User: The surface in question is a patch of helices and loops on the HEPN domain-containing protein from Bacteria, the target here. A 64-residue minibinder is modelled against it. What does the binder cover?

Target sequence: MYPKEDLIHYRMDRARETLEEANLMYKNGYLHGAANRLYYACFYAVLALLARHDLSSSKHSGVMGLFNREFVKPGRIPLEMGKFYSRVFDARSEGDYADLLSEAEIEETDLDMAKRFIQSIEELIQE
Starting binder sequence: QSLVERVRASFREYLISKEEPLKKASPEERKELERLFRKEDQAFQDFLMEVEDREFERRVAERQ

The predicted pose of the binder on its target:
């Protein structure tokens, strides 16, 4: 069993590193890869937040459900961040809306929003 | 180069390798490829995370 604080720090590092990969792939025109790395950057951060609060799920949809119920719905995370995470989840996973979102290619503003998303989570972890 | 770093590099190369097939596909083919690729991508990322978690656990254990 490893210390919870070490796991949280590790997950947040992976979130930031993965976002850097997304930015690099985007700049090179690798839009499929950029979308993948963007989603998983956010996913790593959500896992860190859940771990901070002794929450977990083995399913990506369960992770999103816990995040929305425990942090977005109560207002601990801004609503726009919850909507953003749900959108990138649908675009990169087996969600029912994946085909609709595939017409909206990843944009630079999505990368900016992912950075703000991870910062919001980092701030909440430090409370 | 550690095993984790090699797997990460392999995953990156794997993702990039899909860009050209997606570009060449018709719109109908692209939709179907993206569905299939999303499943493969998740499986590979799940494997990567398992490798990462094992390396993390090993490093923590070595500090004890």
């Amino acid at each position: 069993m490893y210390p919870k604080e070490d796991l949280i720090h590790y997950r947040m590092d992976r979130a930031r590193e993965t976002l850097e990969e997304a930015n690099l792939m985007y700049k090179n025109g690798y839009l499929h890869g950029a979308a993948n790395r963007l989603y998983y950057a956010c996913f790593y951060a959500v896992l860190a937040l859940l771990a901070r609060h002794d929450l977990s799920s083995s399913k990506h949809s369960g992770v999103m459900g816990l995040f929305n119920r425990e942090f977005v719905k109560p207002g601990r995370i801004p609503l726009e961040m919850g909507k953003f995470y749900s959108r990138v989840f649908d675009a990169r996973s087996e969600g029912d809306y994946a085909d609709l979102l595939s017409e909206a290619e990843i944009e630079e503003t999505d990368l900016d929003m992912a950075k703000r998303f991870i910062q919001s989570i980092e701030e909440l972890i430090q409370e | 180069q550690s095993l984790v770093e090699r797997v990460r590099a392999s995953f990156r190369e794997y993702l990039i390798s899909k860009e050209e097939p997606l570009k060449k596909a018709s719109p109908e083919e692209r939709k179907e490829l993206e569905r299939l690729f999303r499943k493969e991508d998740q499986a590979f990322q799940d494997f990567l995370m398992e490798v990462e978690d094992r390396e993390f656990e090993r490093r923590v254990a070595e500090r004890q």

Advisor: It covers a mixed surface. The target offers aromatic and apolar side chains (Y10, F43, Y44, L47), several arginines (R11, R14, R37, R92), and a stretch around Y30, H32 and G33 where the backbone is also within reach. The binder lays two helices across it. In helix 1, F11 and L15 rest against the target's R37, while E19 hydrogen-bonds to the backbone near H32. In helix 2, Q45 bonds to R37 and Y44, E52 pairs with R14, and F56 sits among D6, L7 and Y10. Nothing here comes from the bench: structures and outcomes alike are computed.

User: The first step is Q45L+M49R+R63K, all in helix 2. How does it compare with the parent sequence?

Advisor: It is expected to be a much weaker binder, so the parent sequence stays. In the parent, Q45 hydrogen-bonds to the target's R37 and Y44 and lies against Y40, M49 covers F43 and Y44, and R63 forms a salt bridge with D6. The model finds no reliable placement for the variant, so its new contacts can't be read. One likely factor is that leucine can't replace glutamine's hydrogen bonds, but three replacements came together and none can be singled out.

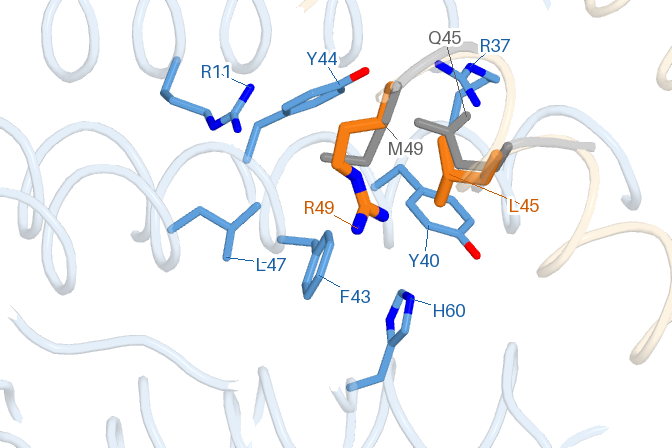
Q45L and M49R, with the old side chains in gray, the new ones in orange and the target's R11, R37, Y40, F43, Y44, L47 and H60 in blue, the variant laid onto the parent's pose. These views use one predicted model apiece and draw its polar contacts as dashes; only those that persist from model to model count as bonds in the text.

User: Next is R35G+F37K, at the start of helix 2. What happens?

Advisor: The prediction puts it level with the parent sequence, which is kept. R35 only comes near the target's D99, and glycine makes no lasting contact. F37 lies against H32; lysine there forms a salt bridge with E103 instead. Elsewhere, the binder's E34 now touches H32, but D41 loses its hydrogen bond to H32 and L15 its contact with G33. The new charge pair may roughly pay for what is lost.

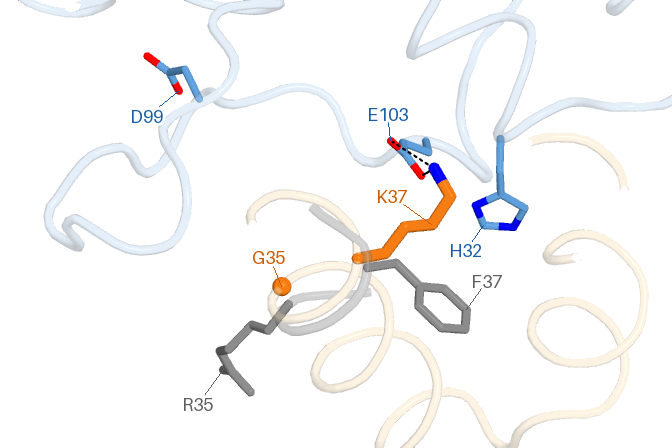
R35G and F37K beside the target's H32, D99 and E103.

User: And F37L+M49S?

Advisor: This one falls far behind in the prediction, and the parent sequence remains. F37 starts against the target's H32, and M49 against the aromatic pair F43 and Y44. The variant has no dependable modelled pose, so there are no new contacts to compare. Serine is small and polar, so it probably covers those two rings poorly, though the share owed to F37L is unknown.

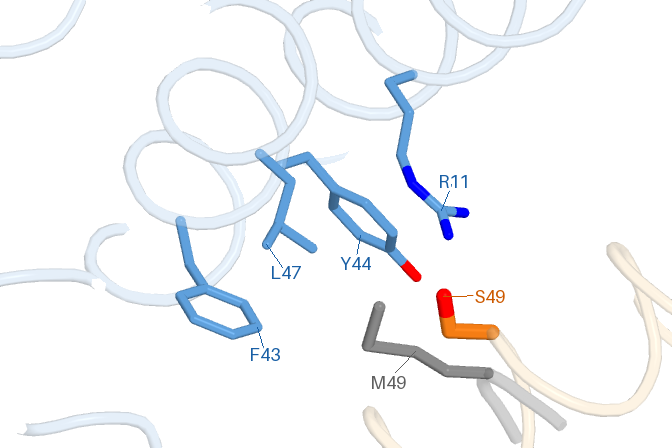
M49S near the target's R11, F43, Y44 and L47, the variant laid onto the parent's pose.

User: The following step spans both helices: F11H+L22N in helix 1, plus D41T in helix 2. Does it help?

Advisor: No, the modelled interaction gets much weaker, and none of the three is carried forward. In the parent sequence, F11 rests on the target's R37 and L22 on H32, while D41 hydrogen-bonds to H32 and forms a salt bridge with R92. The variant's placement is too uncertain to show what replaces these. L22N puts a polar side chain where an apolar one met H32, which may be part of the cost; the step can't separate it from the other two.

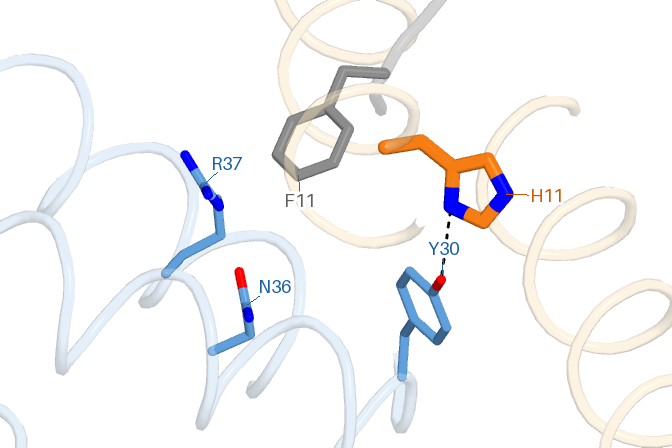
F11H near the target's Y30, N36 and R37.

User: What about R35V+E52L?

Advisor: It is predicted to bind far more weakly, so the parent sequence is unchanged. R35 has little to lose, being merely close to the target's D99. E52, in the middle of helix 2, has much more: a salt bridge with R14, a hydrogen bond to Y44 and one from its own backbone to Y10. No trustworthy pose emerges for the variant. Leucine has no charge to pair with R14, which is a plausible reason for the drop, although R35V changed alongside it.

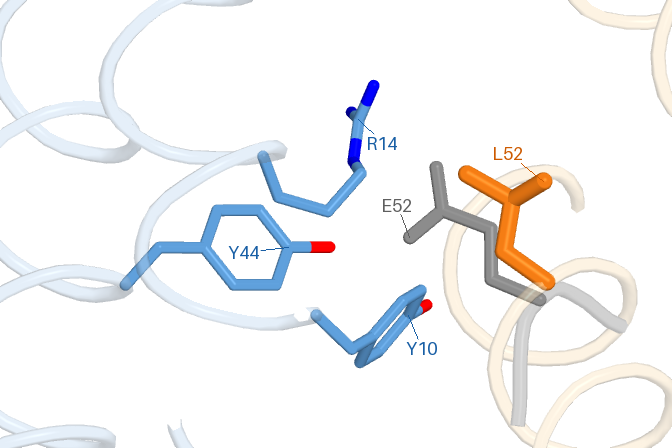
E52L near the target's Y10, R14 and Y44.

User: Now R35Y+F56K+E57D, with two of the replacements towards the end of helix 2.

Advisor: This variant comes out far behind in the prediction, and the parent sequence stands. F56 is nestled among the target's Y2, D6, L7 and Y10, and its neighbour E57 also touches Y2. R35 is only near D99. The model can't place the variant with confidence. Lysine lacks phenylalanine's aromatic ring, so F56K probably gives up apolar contact with L7 and Y10, but the combined step doesn't prove that it is the cause.

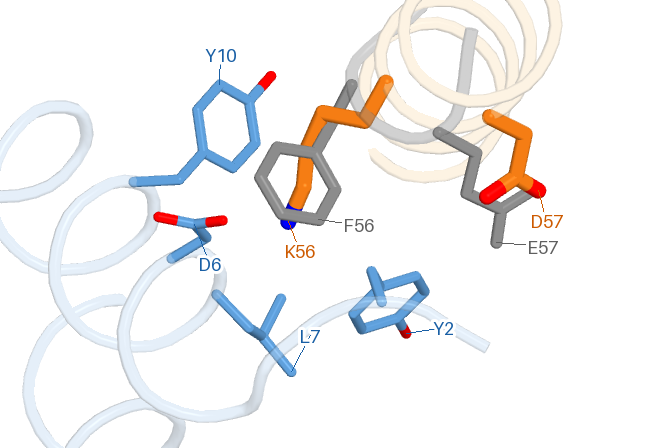
F56K and E57D near the target's Y2, D6, L7 and Y10, the variant laid onto the parent's pose.

User: The next step is F11T+R12K+V60A. Where does that land?

Advisor: It is expected to be a weaker binder, by a plain margin, and is set aside. T11 loses F11's hold on the target's R37. K12 still lies along M25, as R12 did. V60 touches Y2, whereas A60 only approaches P3. There are gains elsewhere: the binder's R8 hydrogen-bonds to Y10, I16 reaches M25 and Q42 meets R92. Against that, E19 loses its bond to the backbone of L31, and E52 its packing against R14. Threonine and alanine are smaller than the side chains they replace, which may explain the lost contact at 11 and 60.

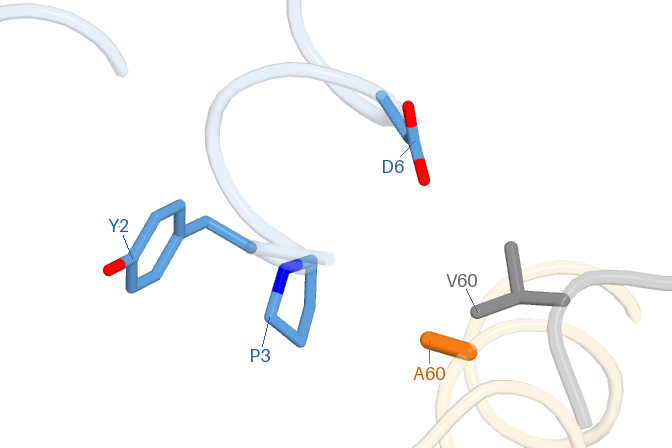
V60A near the target's Y2, P3 and D6.

User: Then K39R+D41S+Q42N, three replacements close together in helix 2.

Advisor: The modelled interaction gets stronger, so all three are carried forward into a new parent sequence. K39 lies against the target's E94, while R39 is just nearby. D41 gives up its hydrogen bond to H32 and its salt bridge with R92, and S41 only comes close to N36. N42 gains the most: its side chain bonds to the backbone of R92 and rests against that residue, and its own backbone bonds to Y40. D46 also picks up hydrogen bonds to Y40 and H60, and R8 one to Y10. The binder's F56, E57 and V60 all lose touch with Y2. The new polar contacts around N42 and D46 may outweigh these losses, but the gain belongs to the trio.

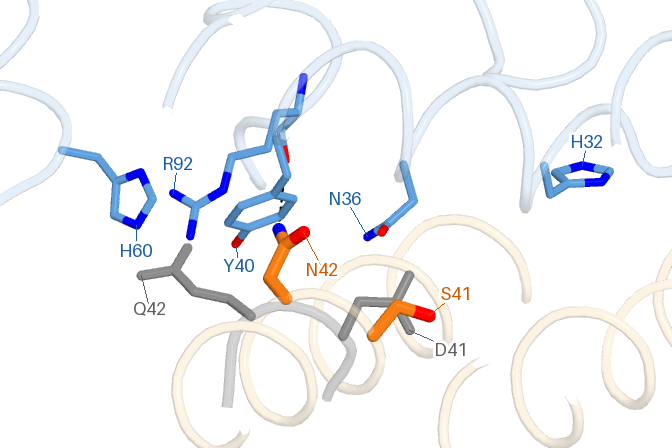
D41S and Q42N near the target's H32, N36, Y40, H60 and R92.

User: On that updated parent sequence, what does F11S+M49Y+R63M do?

Advisor: It comes out plainly behind in the prediction and isn't kept. S11 trades F11's packing on the target's R37 for a hydrogen bond to the same residue. M49 touches Y40, F43 and Y44; Y49 touches Y44 and L47 instead. R63 has a salt bridge with D6 and a hydrogen bond to Y2, and M63 keeps no lasting contact. Nearby, D46 gains packing on H60, but Q45 loses its hydrogen bond to Y44. Methionine carries no charge to pair with D6, which may account for some of the loss.

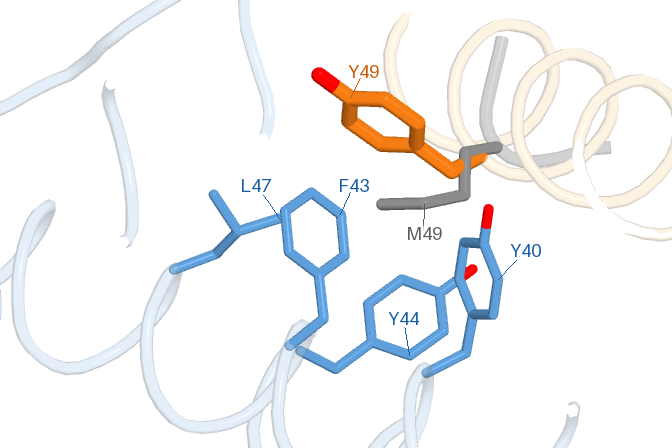
M49Y near the target's Y40, F43, Y44 and L47.

User: And R38Y+R39H+Q45W?

Advisor: This is predicted to be a much weaker binder; the parent sequence holds. R38's side chain hydrogen-bonds to the target's backbone at R92 and S93, and Q45 bonds to R37 and Y44 while lying against Y40. R39 is merely close to E94. With no settled pose for the variant, the new contacts stay unknown. Tryptophan, like the leucine tried earlier at 45, lacks glutamine's amide group, so lost hydrogen bonding is a reasonable suspicion, not a demonstrated cause.

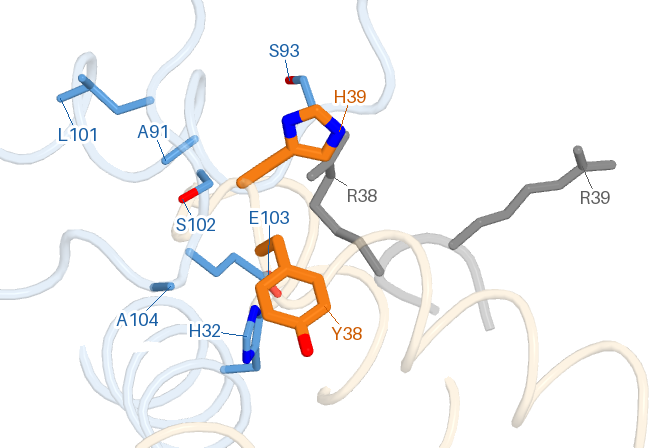
R38Y and R39H near the target's H32, A91, S93, L101, S102, E103 and A104, the variant laid onto the parent's pose.

User: Next comes D46A+L48I.

Advisor: There is no real change in predicted strength, and the parent sequence is retained. That is notable, because D46 hydrogen-bonds to the target's Y40 and H60 and forms a salt bridge with R92, and A46 does none of this. L48 is only near R14, and I48 makes no steady contact. Other residues rearrange: R12 lies against E21, R38 forms a salt bridge with E103, and N42 adds a hydrogen bond to Y40, while M49 leaves Y40. These new polar contacts may compensate for the lost aspartate.

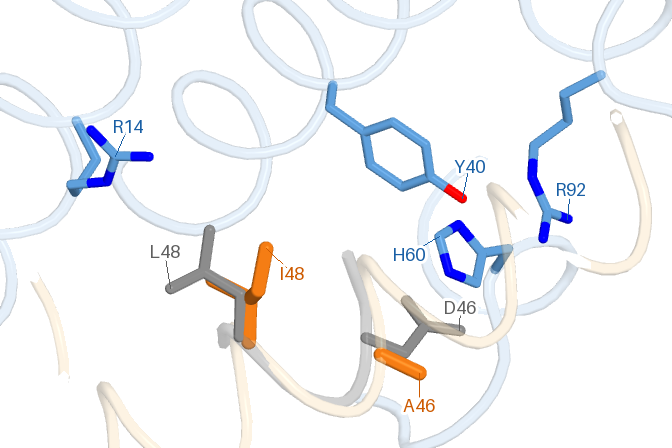
D46A and L48I near the target's R14, Y40, H60 and R92.

User: What about the modest pair L22I+E55D?

Advisor: It is expected to be a stronger binder, so both replacements join the parent sequence. The contacts don't explain why. I22 rests on the target's H32 just as L22 did, and position 55 has no steady contact with the target before or after. Isoleucine does keep the apolar character at 22, but that accounts for a contact being preserved, not for a gain.

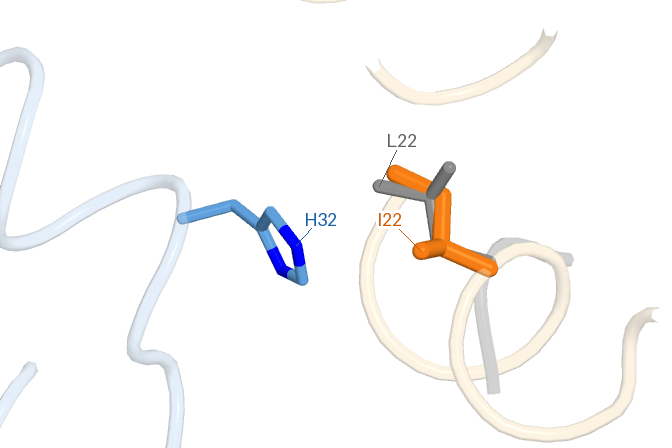
L22I near the target's H32.

User: With those in place, how does K31M+M49F fare?

Advisor: It finishes about even with the parent sequence and isn't adopted. M31 finds the target's L100, where K31 touched nothing. F49 keeps M49's contacts with F43 and Y44 and adds Y40. The whole pose shifts, though. V4 and F11 gain contact with Y10 and E21, and R8 forms a salt bridge with E17, while R12 loses its salt bridge with E21 and L15 lets go of G33 and R37. Phenylalanine is apolar like methionine, which probably helps it suit this aromatic patch.

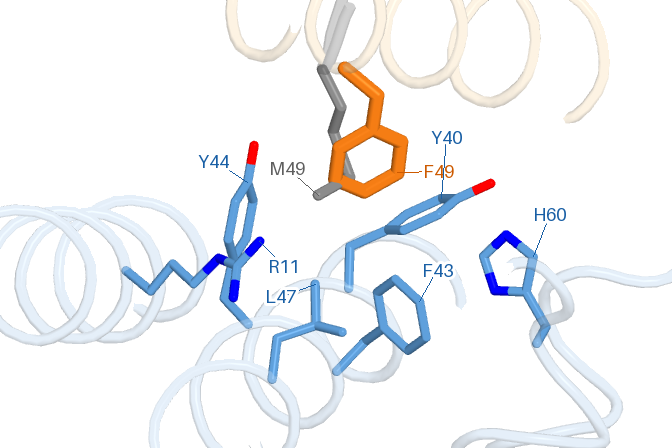
M49F near the target's R11, Y40, F43, Y44, L47 and H60.

User: Then R8K+E19L+E52R?

Advisor: The modelled interaction becomes much weaker, and the parent sequence stays. R8 already sits near the target's R14, a like charge. E19 bonds through its side chain to the backbone of H32 and G33 and to the side chain of H32. E52 pairs with R14 and bonds to Y44. The variant can't be placed reliably. E52R would set a positive charge where a negative one met R14, a likely penalty, but E19L and R8K may contribute too.

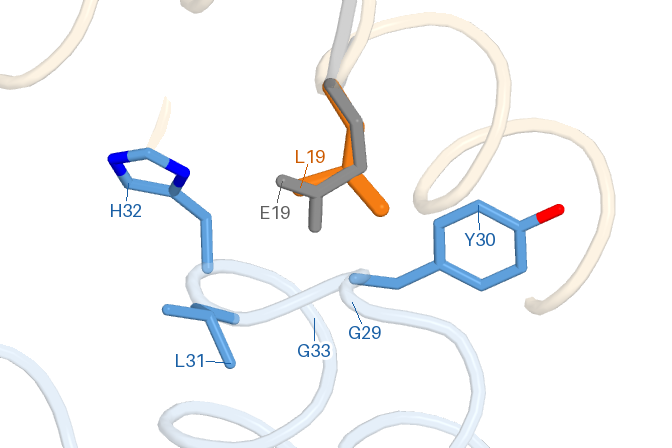
E19L near the target's G29, Y30, L31, H32 and G33, the variant laid onto the parent's pose.

User: How about F37M+S41L?

Advisor: It drops far behind in the prediction, so neither is kept. The listed contacts look similar at first: M37 still touches the target's H32, as F37 did, and L41 rests against N36. What goes is S41's hydrogen bond to N36, which leucine's side chain can't make. That may matter, but it seems a small change for so large a drop, so much of the result remains unexplained.

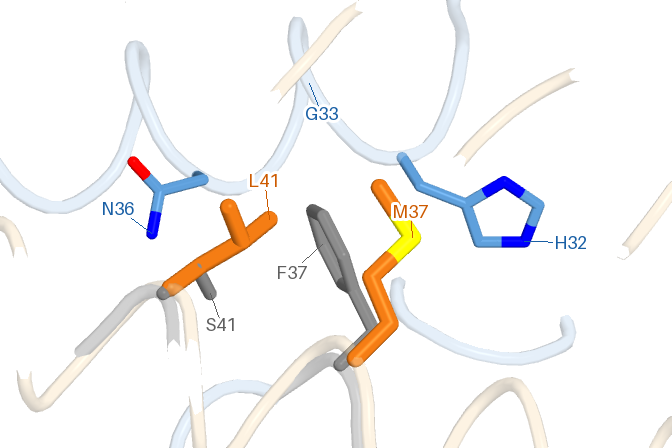
F37M and S41L near the target's H32, G33 and N36.

User: Now D46E+R59Q.

Advisor: The two come out level, and the parent sequence is left as it is. E46 retains D46's hydrogen bonds to the target's Y40 and H60 but not the salt bridge with R92. R59 only hovers near Y10, and Q59 has no lasting contact. N42 gains a hydrogen bond to Y40. Glutamate keeps aspartate's acidic group, which probably helps preserve the two bonds.

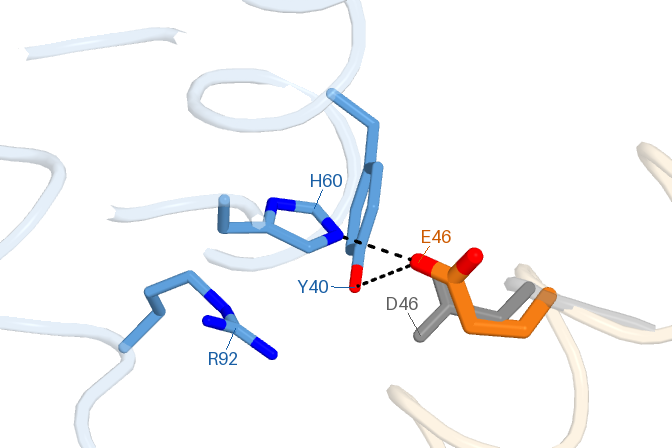
D46E near the target's Y40, H60 and R92.

User: And R38Q+S41H+F56W?

Advisor: It is expected to be a far weaker binder and is not carried forward. Q38 still hydrogen-bonds to the target's backbone, at A91 and R92 instead of S93. W56 touches D6, L7 and Y10 just as F56 did. H41, however, only comes near N36, where S41 had a hydrogen bond, and F37 loses H32. Histidine is bulkier than serine, which may disturb this spot, yet the contacts explain only part of such a large fall.

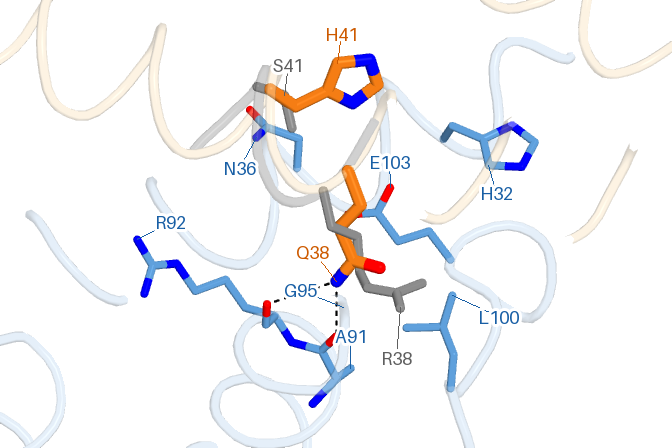
R38Q and S41H near the target's H32, N36, A91, R92, G95, L100 and E103.

User: Which sequence is the best overall, and what does it carry?

Advisor: It is the starting binder with L22I, K39R, D41S, Q42N and E55D, and it is predicted to bind more strongly than the start.

Final binder sequence: QSLVERVRASFREYLISKEEPIKKASPEERKELERLFRRESNAFQDFLMEVEDRDFERRVAERQ

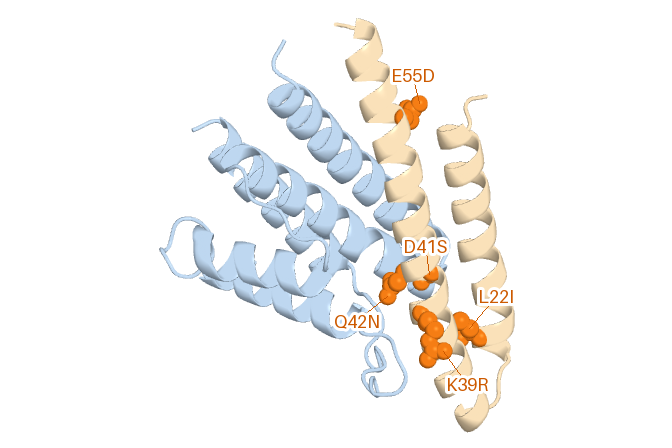
The whole final complex, with the target in pale blue, the binder in pale orange and the side chains that differ from the start as orange spheres.

User: So what does this target want from a binder?

Advisor: The predictions favor an interface that joins apolar packing to well-placed polar groups. Most steps changed several residues, so these lessons describe patterns, not isolated effects.

In helix 1, keep phenylalanine at 11 against the target's R37: histidine, threonine and serine all appear in steps that fall behind. Position 22 suits an apolar side chain facing H32, with isoleucine in the final design and asparagine in a much weaker variant. Glutamate at 19 bonds to the H32 and G33 backbone, and its one replacement, leucine, belongs to a step that drops sharply.

In helix 2, glutamine at 45 serves R37 and Y44, and glutamate at 52 answers R14. Avoid an apolar residue at either, and a positive charge at 52. Arginine at 38 reaches the target's backbone, and both steps that replace it fare badly. Small, polar serine at 41 and asparagine at 42 belong to a favorable trio, whereas threonine, leucine and histidine at 41 come with large losses. Position 49 wants an apolar side chain over F43 and Y44: methionine or phenylalanine, not arginine or serine, with tyrosine also doubtful. At 56, phenylalanine is the safest choice beside L7 and Y10; lysine and even tryptophan occur in much weaker variants.

Some positions are freer or less clear. Alanine and glutamate at 46 both come out level, so its many contacts seem replaceable. At 37, lysine is tolerated alongside R35G, while leucine and methionine sit in failing combinations, so no firm rule follows. The broader caution is that keeping a contact does not guarantee a good prediction, and losing one does not always spoil it.